User: How can a binder hold on to a surface that offers mostly aliphatic side chains and few charges? The target is a heme-binding protein from Pseudomonadota, and the binder is a nanobody.

Target: MGLNLAIAITDDGGHLIAFERADATPFLAAEVAINKAWTAASFGLDTMIWNQVVAQPATAPLANHPRVMPVGGGVPIVVGGRVVGGIGISGGAAQQDHDMAVAALEAAGLEVSK

Starting nanobody: QVQLQESGGGLVQPGGSLRLSCAASGRTFSIFFASWFRQAPGKEREFVAVALWGGDHAFYADSVQGRFTVSRDDAKNTVYLQMNSLKPEDTAVYYCAILVVRGGYLSYDYWGQGTQVTVSA

This is the structural model for those sequences.
Amino acid sequence: MGLNLAIAITDDGGHLIAFERADATPFLAAEVAINKAWTAASFGLDTMIWNQVVAQPATAPLANHPRVMPVGGGVPIVVGGRVVGGIGISGGAAQQDHDMAVAALEAAGLEVSK
Amino acid sequence: QVQLQESGGGLVQPGGSLRLSCAASGRTFSIFFASWFRQAPGKEREFVAVALWGGDHAFYADSVQGRFTVSRDDAKNTVYLQMNSLKPEDTAVYYCAILVVRGGYLSYDYWGQGTQVTVSA
């Protein structure tokens, strides 16, 4: 596999609780993965959908928040209908990162938000 | 490549306890998620529990909350499900599933063959 990934998990308060990356992963990808998890957990909303949210004039200024990462690869972690955290993956294309995050949650038996 | 083996199932009386194990073997991996599912005859598979990194962050289905505990032993690459106060409705085949991470590589869809748990008087 040719991707150098960073993978992050936050709790429902946005605190980082798990993180792993390849040694060769660019440091930006590590920060981005963390912020994707944070962003997804905040409103219980995929960062792929956040991308659409910040494209609207009324909400575009949210993209200026130092932690909002409106790029696919962040997905809320949901148990029993409650957001308990977020997962963020960076290092591939936005769609690849998103698909990997969804696949990881599905493999763990967790709900995927929608 | 990773192989999973569940064990620890059996017949137990209501109120009893069992500990299930899910042993992962293969090349060096970090287990990132570990989850347990169960399936009773004629029913759909249902989520039981998940442990996120470190075991301190575990989440449970409402039906088992307070009775079941997920843990892990990284030295043995093994995930456990401690089942206490067992009820007849806990009767099912129990499966584990894991997500492993190694460097720039994610691996998922690793499933065991299951272990039968039967709770009856």

Model: Such a surface calls for burying nonpolar groups with a close fit. This site combines isoleucine-rich strands, an alanine-rich helix and neighbouring loops. All structures and binding outcomes here are computed, not measured. Numbering runs sequentially along each chain and follows no antibody scheme.

User: The binder's Ser30, in CDR1, hydrogen-bonds to target Glu20. Could changing Ser30 to Thr cost it some grip?

Model: Yes, the predicted grip loosens, and the starting design stays the running best. Threonine keeps the hydroxyl and adds a methyl, but no reliable bound structure emerges to show why that hurts.

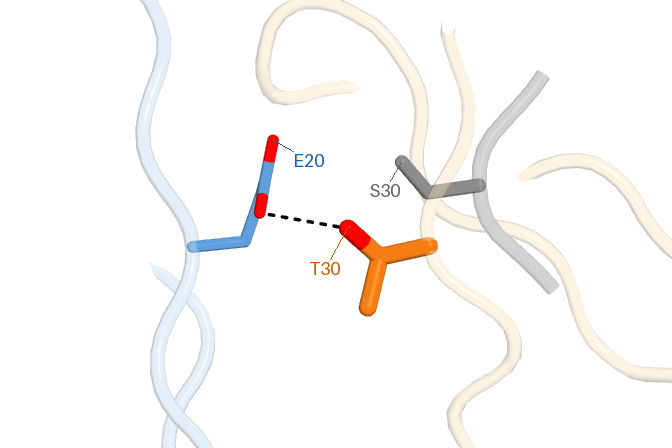
Ser30 to Thr beside target Glu20, with the old side chain gray, the new one orange and the target residue blue. Dashes in these pictures mark polar contacts in a single prediction; a bond that most other predictions lack is treated as absent in the text.

User: Binder Ser35, in CDR1, rests against target Ala108 and hydrogen-bonds to its backbone. True or false: Ser35 to Gly makes a weaker binder.

Model: True, it is predicted to be weaker, so serine stays. The variant's placement is uncertain, though losing the hydroxyl and its hydrogen bond is a plausible cause.

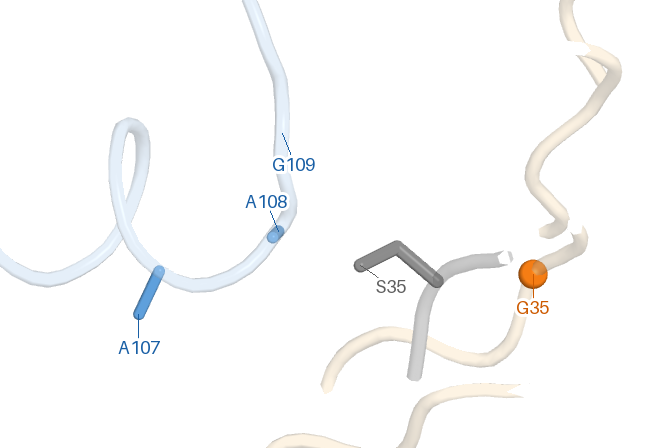
Ser35 to Gly beside target Ala107, Ala108 and Gly109.

User: At that same contact with target Ala108, does Ser35 to Thr reduce binding?

Model: Yes, it reduces predicted binding and is dropped too. There is no dependable pose to inspect. Since threonine retains a hydroxyl, the two results suggest that this spot needs both a hydrogen bond and a small side chain.

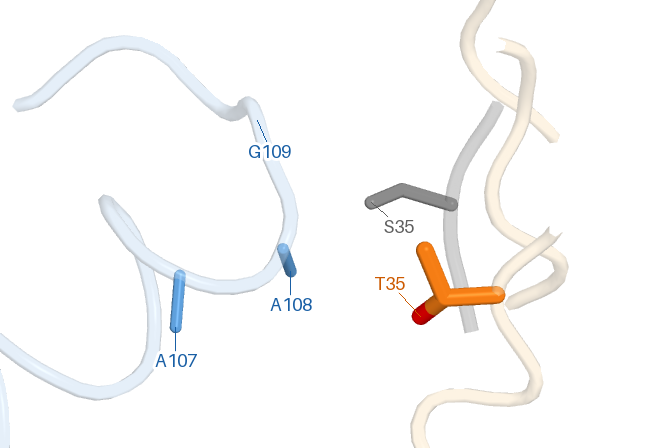
Ser35 to Thr beside target Ala107, Ala108 and Gly109.

User: Binder Leu99, in CDR3, touches Ala104 on the target helix. Is Leu99 to Val a favourable change?

Model: Yes, it is predicted to be favourable, and this variant becomes the running best. Val99 meets target Ala104 and Ala107, while binder Phe47 gains contact with target Val79, and binder Leu106 with target Ala104. The shorter side chain may let the helix settle closer.

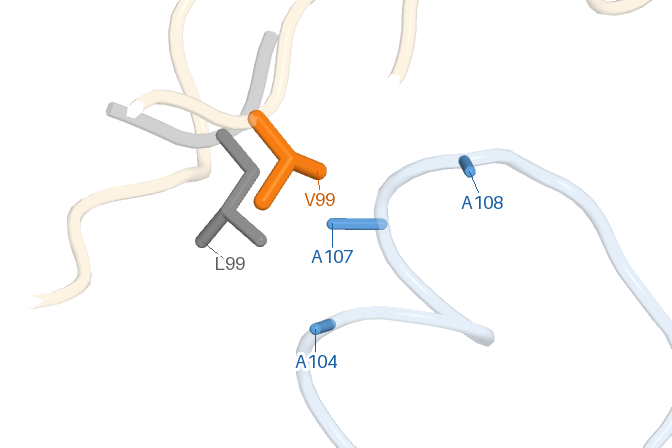
Leu99 to Val with target Ala104, Ala107 and Ala108.

User: Binder Phe33, in CDR1, sits among target Ile9, Ile77, Ile87, Leu105 and Ala108. Will the target be bound less tightly after Phe33 to Trp?

Model: Yes, far less tightly in the prediction, so phenylalanine stays. The complex cannot be modelled with confidence, but the larger indole probably overfills this hollow between strands and helix.

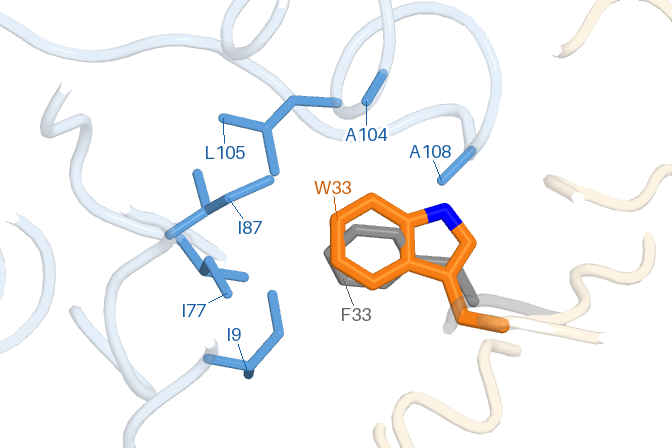
Phe33 to Trp among target Ile9, Ile77, Ile87, Leu105 and Ala108.

User: In CDR1, Ser30 bonds to target Glu20, and Phe32 covers target Ile7, Ile9 and Ala18 through Glu20. In CDR2, His57 touches target Ile17. Could Ser30 to Arg, Phe32 to Tyr and His57 to Phe together cost some grip?

Model: Yes, the computed grip loosens greatly, and the set is discarded. With simultaneous changes and no trustworthy structure, no single change can be blamed.

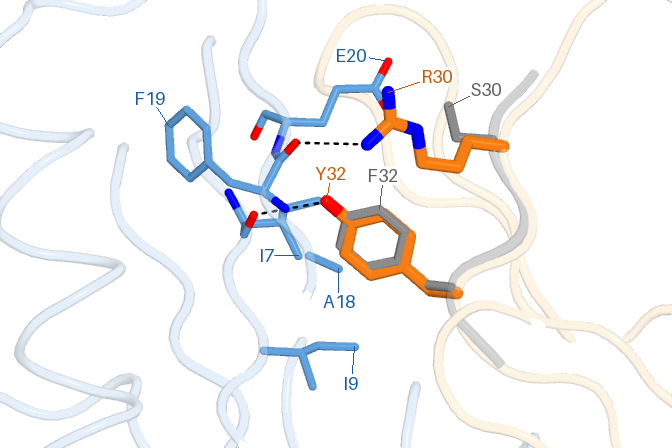
Phe32 to Tyr and Ser30 to Arg near target Ile7, Ile9, Ala18, Phe19 and Glu20.

User: Binder Leu52, in CDR2, leans on target Ile17. True or false: Leu52 to Tyr makes a weaker binder.

Model: True, it is predicted to be much weaker, and leucine remains. No clear binding arrangement emerges. A long, rigid ring with a polar tip may fit poorly against the target's isoleucines.

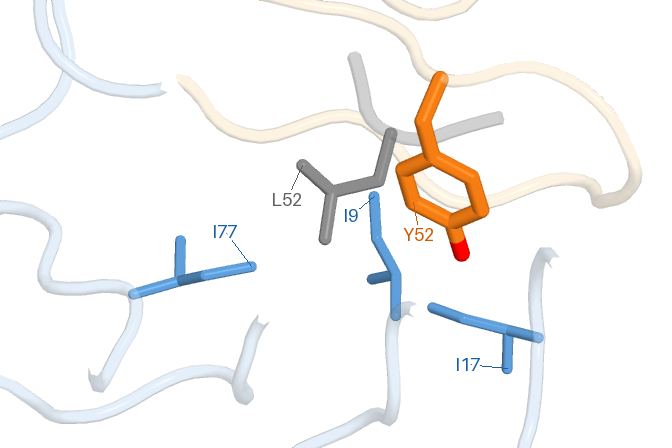
Leu52 to Tyr near target Ile9, Ile17 and Ile77.

User: Binder Phe59, also in CDR2, lies against target Val79 and Val84. Does Phe59 to Trp reduce binding?

Model: No, it greatly increases predicted binding, giving a new running best. Trp59 keeps both valines and also reaches target Ile17, Ile77 and Leu110, so this patch seems broad enough to reward an indole. Elsewhere, binder Asp62 gains a salt bridge to target Arg82 and binder Leu52 reaches target Ile9, although binder Phe32, Phe33 and Phe47 give up some contact.

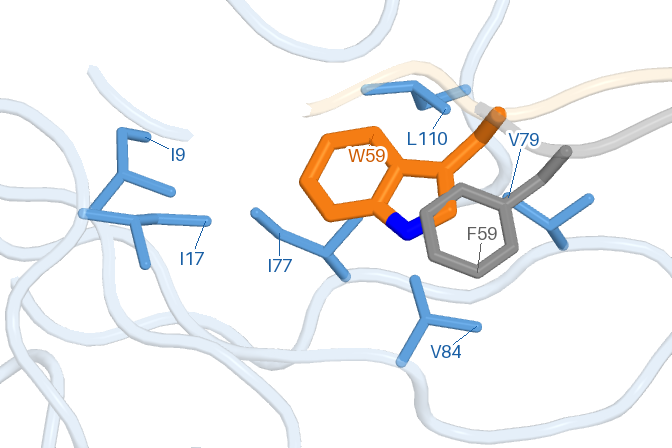
Phe59 to Trp with target Ile17, Ile77, Val79, Val84 and Leu110.

User: Binder Ser30 now only grazes target Glu20. Binder Phe32 contacts target Ile7, Ile9, Ala18 and Glu20, and binder Leu52 contacts target Ile9 and Ile17. Is combining Ser30 to Arg, Phe32 to Leu and Leu52 to Val favourable?

Model: Yes, predicted binding improves, and all three enter the running best. Arg30 forms a salt bridge with target Glu20, Leu32 and Val52 keep their isoleucine partners, and binder Val99 and Leu106 gain contact with the helix. Charge pairing and trimmer side chains may both help, but their contributions cannot be separated.

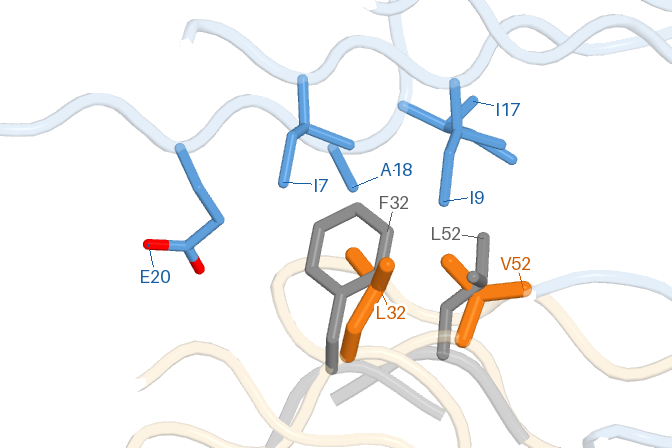
Phe32 to Leu and Leu52 to Val with target Ile7, Ile9, Ile17, Ala18 and Glu20.

User: Binder Trp53, in CDR2, just brushes target Ala18. Will the target be bound less tightly after Trp53 to Gly?

Model: No, it is predicted to be bound more tightly, so Gly53 joins the running best. Glycine also only skims Ala18, and binder Trp59 loses target Val79, so the contacts do not explain the gain.

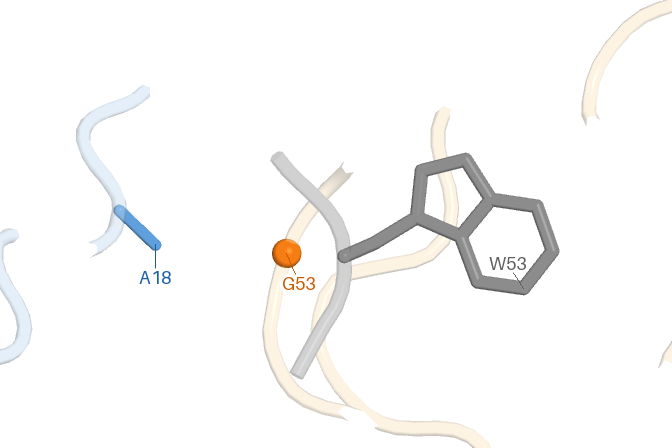
Trp53 to Gly beside target Ala18.

User: Binder Trp59 covers target Ile17, Ile77, Val84 and Leu110. In CDR3, Tyr105 grazes target Met1, Gly2 and Leu3, while Leu106 presses on target Ile7, Met100 and Ala104. Could Trp59 to Phe, Tyr105 to Phe and Leu106 to Pro together cost some grip?

Model: No, the modelled grip stays about as before, and the running best is unchanged. Phe59 keeps only target Ile77 and Val84, and Pro106 keeps target Ile7 and Met100, while Phe105 settles against target Leu3, Leu5 and Met100. That added packing may offset the losses.

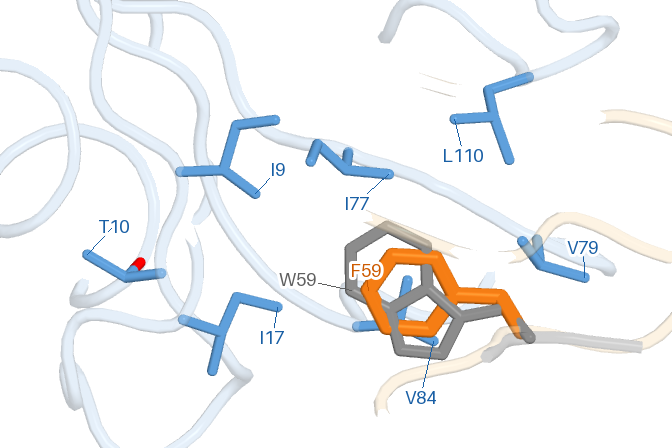
Trp59 to Phe with target Ile17, Ile77, Val79, Val84 and Leu110.

User: Take binder Leu106 alone, against target Ile7, Met100 and Ala104. True or false: Leu106 to Gly makes a weaker binder.

Model: True, predicted binding weakens, so leucine is kept. Gly106 makes only faint contact with target Leu5, and binder Tyr108 loses target Ala103. Glycine probably leaves bare a nonpolar patch that leucine, or proline in the previous variant, can cover.

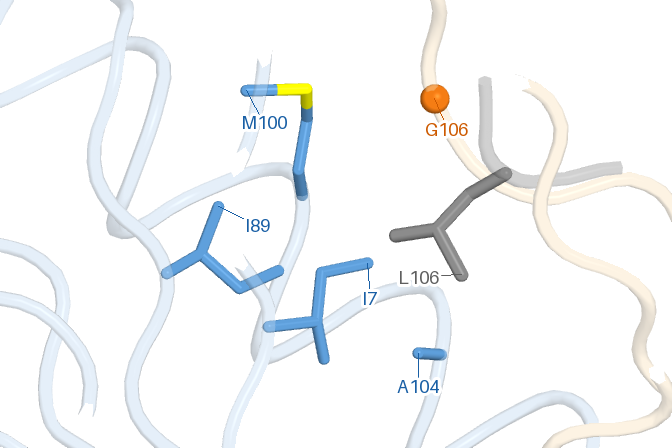
Leu106 to Gly near target Ile7, Ile89, Met100 and Ala104.

User: Binder Gly103, in CDR3, lightly touches target Ala22. Does Gly103 to Asn reduce binding?

Model: No, predicted binding roughly holds, and the change is not carried forward. Asn103 only skirts target Ala22 and Asp23, apparently too loosely to add anything.

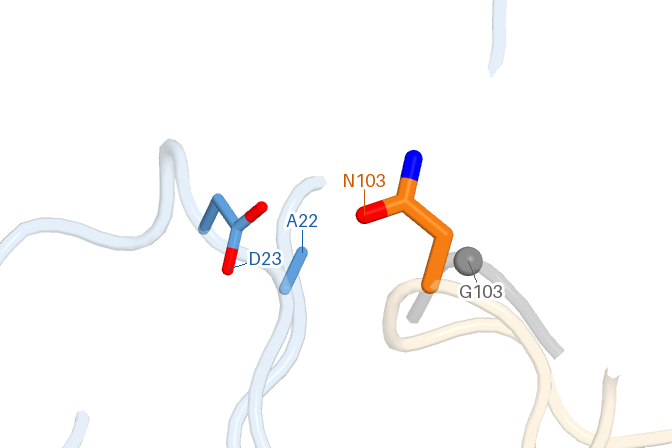
Gly103 to Asn near target Ala22 and Asp23.

User: Binder Tyr105 has glancing contact with target Met1, Gly2 and Leu3. Is Tyr105 to Trp favourable?

Model: It is about neutral in the prediction, so tyrosine stays. Trp105 scarcely reaches target Leu3, and binder Leu106 loses target Ala104. The bigger ring seems to find little to bury at this end of the target chain.

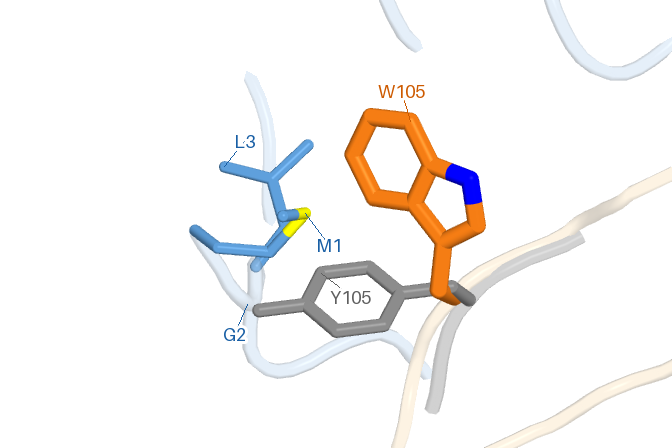
Tyr105 to Trp near target Met1, Gly2 and Leu3.

User: Binder Tyr108, in CDR3, lies over target Ala103 and Ala107. Will the target be bound less tightly after Tyr108 to Lys?

Model: Yes, looser binding is expected, and the change is dropped. Lys108 finds no lasting partner on the target, although binder Asp109 now touches target Ala107. A flat ring probably covers these alanine methyls better than a flexible, charged chain.

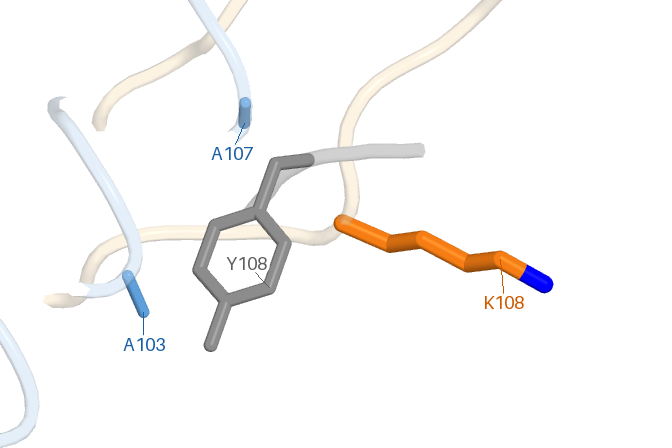
Tyr108 to Lys beside target Ala103 and Ala107.

User: Back at binder Tyr105, on the fringe of target Met1, Gly2 and Leu3, could Tyr105 to Phe alone cost some grip?

Model: No, the predicted grip is much the same, and the running best stands. Phe105 rests on target Gly2, and the missing hydroxyl appears to matter little.

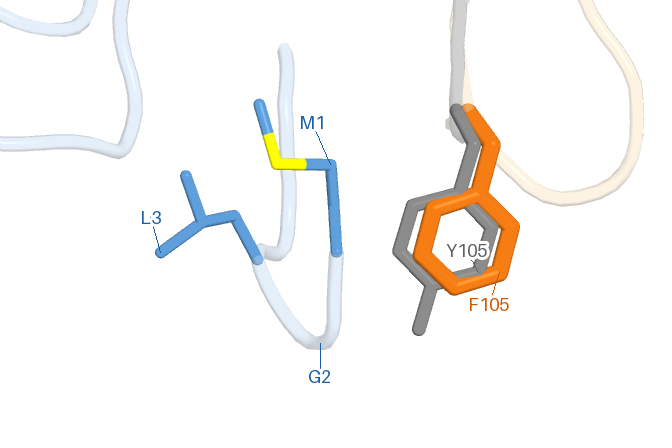
Tyr105 to Phe near target Met1, Gly2 and Leu3.

User: Which design is best overall?

Model: It is the one carrying Ser30 to Arg, Phe32 to Leu, Leu52 to Val, Trp53 to Gly, Phe59 to Trp and Leu99 to Val. Its predicted binding is far better than the starting design's, and its interface is modelled with confidence.

Final nanobody: QVQLQESGGGLVQPGGSLRLSCAASGRTFRILFASWFRQAPGKEREFVAVAVGGGDHAWYADSVQGRFTVSRDDAKNTVYLQMNSLKPEDTAVYYCAIVVVRGGYLSYDYWGQGTQVTVSA

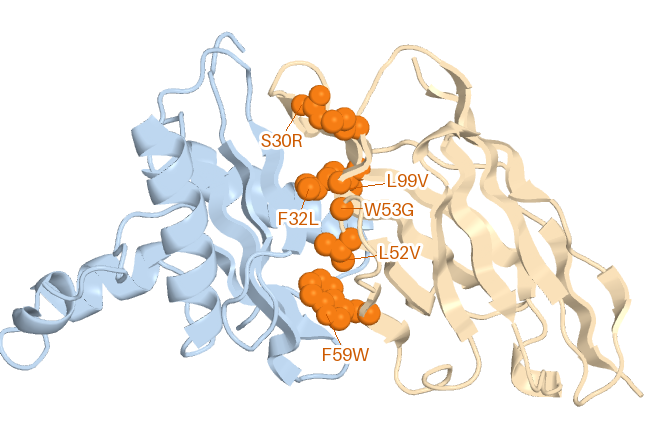
The whole final complex, with the target pale blue, the binder pale orange and side chains that differ from the start as orange spheres.

User: What does this target want from a binder?

Model: The predictions favour nonpolar side chains sized to each patch. On the target's strands, that means binder Leu32, Val52 and Val101 over the isoleucines, and a broad Trp59 spanning target Ile17, Ile77 and Val84. Between strands and helix, they favour Phe33 and a nonpolar side chain such as Leu106. Along the helix, they favour a compact Val99, a flat Tyr108, and Ser35 bonding to the backbone of target Ala108.

The modelled salt bridges join binder Arg30 to target Glu20 and binder Asp62 to target Arg82, though neither is tested alone. Binder position 53 does better with glycine than tryptophan, while positions 103 and 105 tolerate the changes tried.

The predictions argue against tryptophan at binder position 33, tyrosine at 52, threonine at 30, glycine or threonine at 35, glycine at 106 and lysine at 108. Extra bulk appears to pay only where the target has both room for it and nonpolar surface left to cover.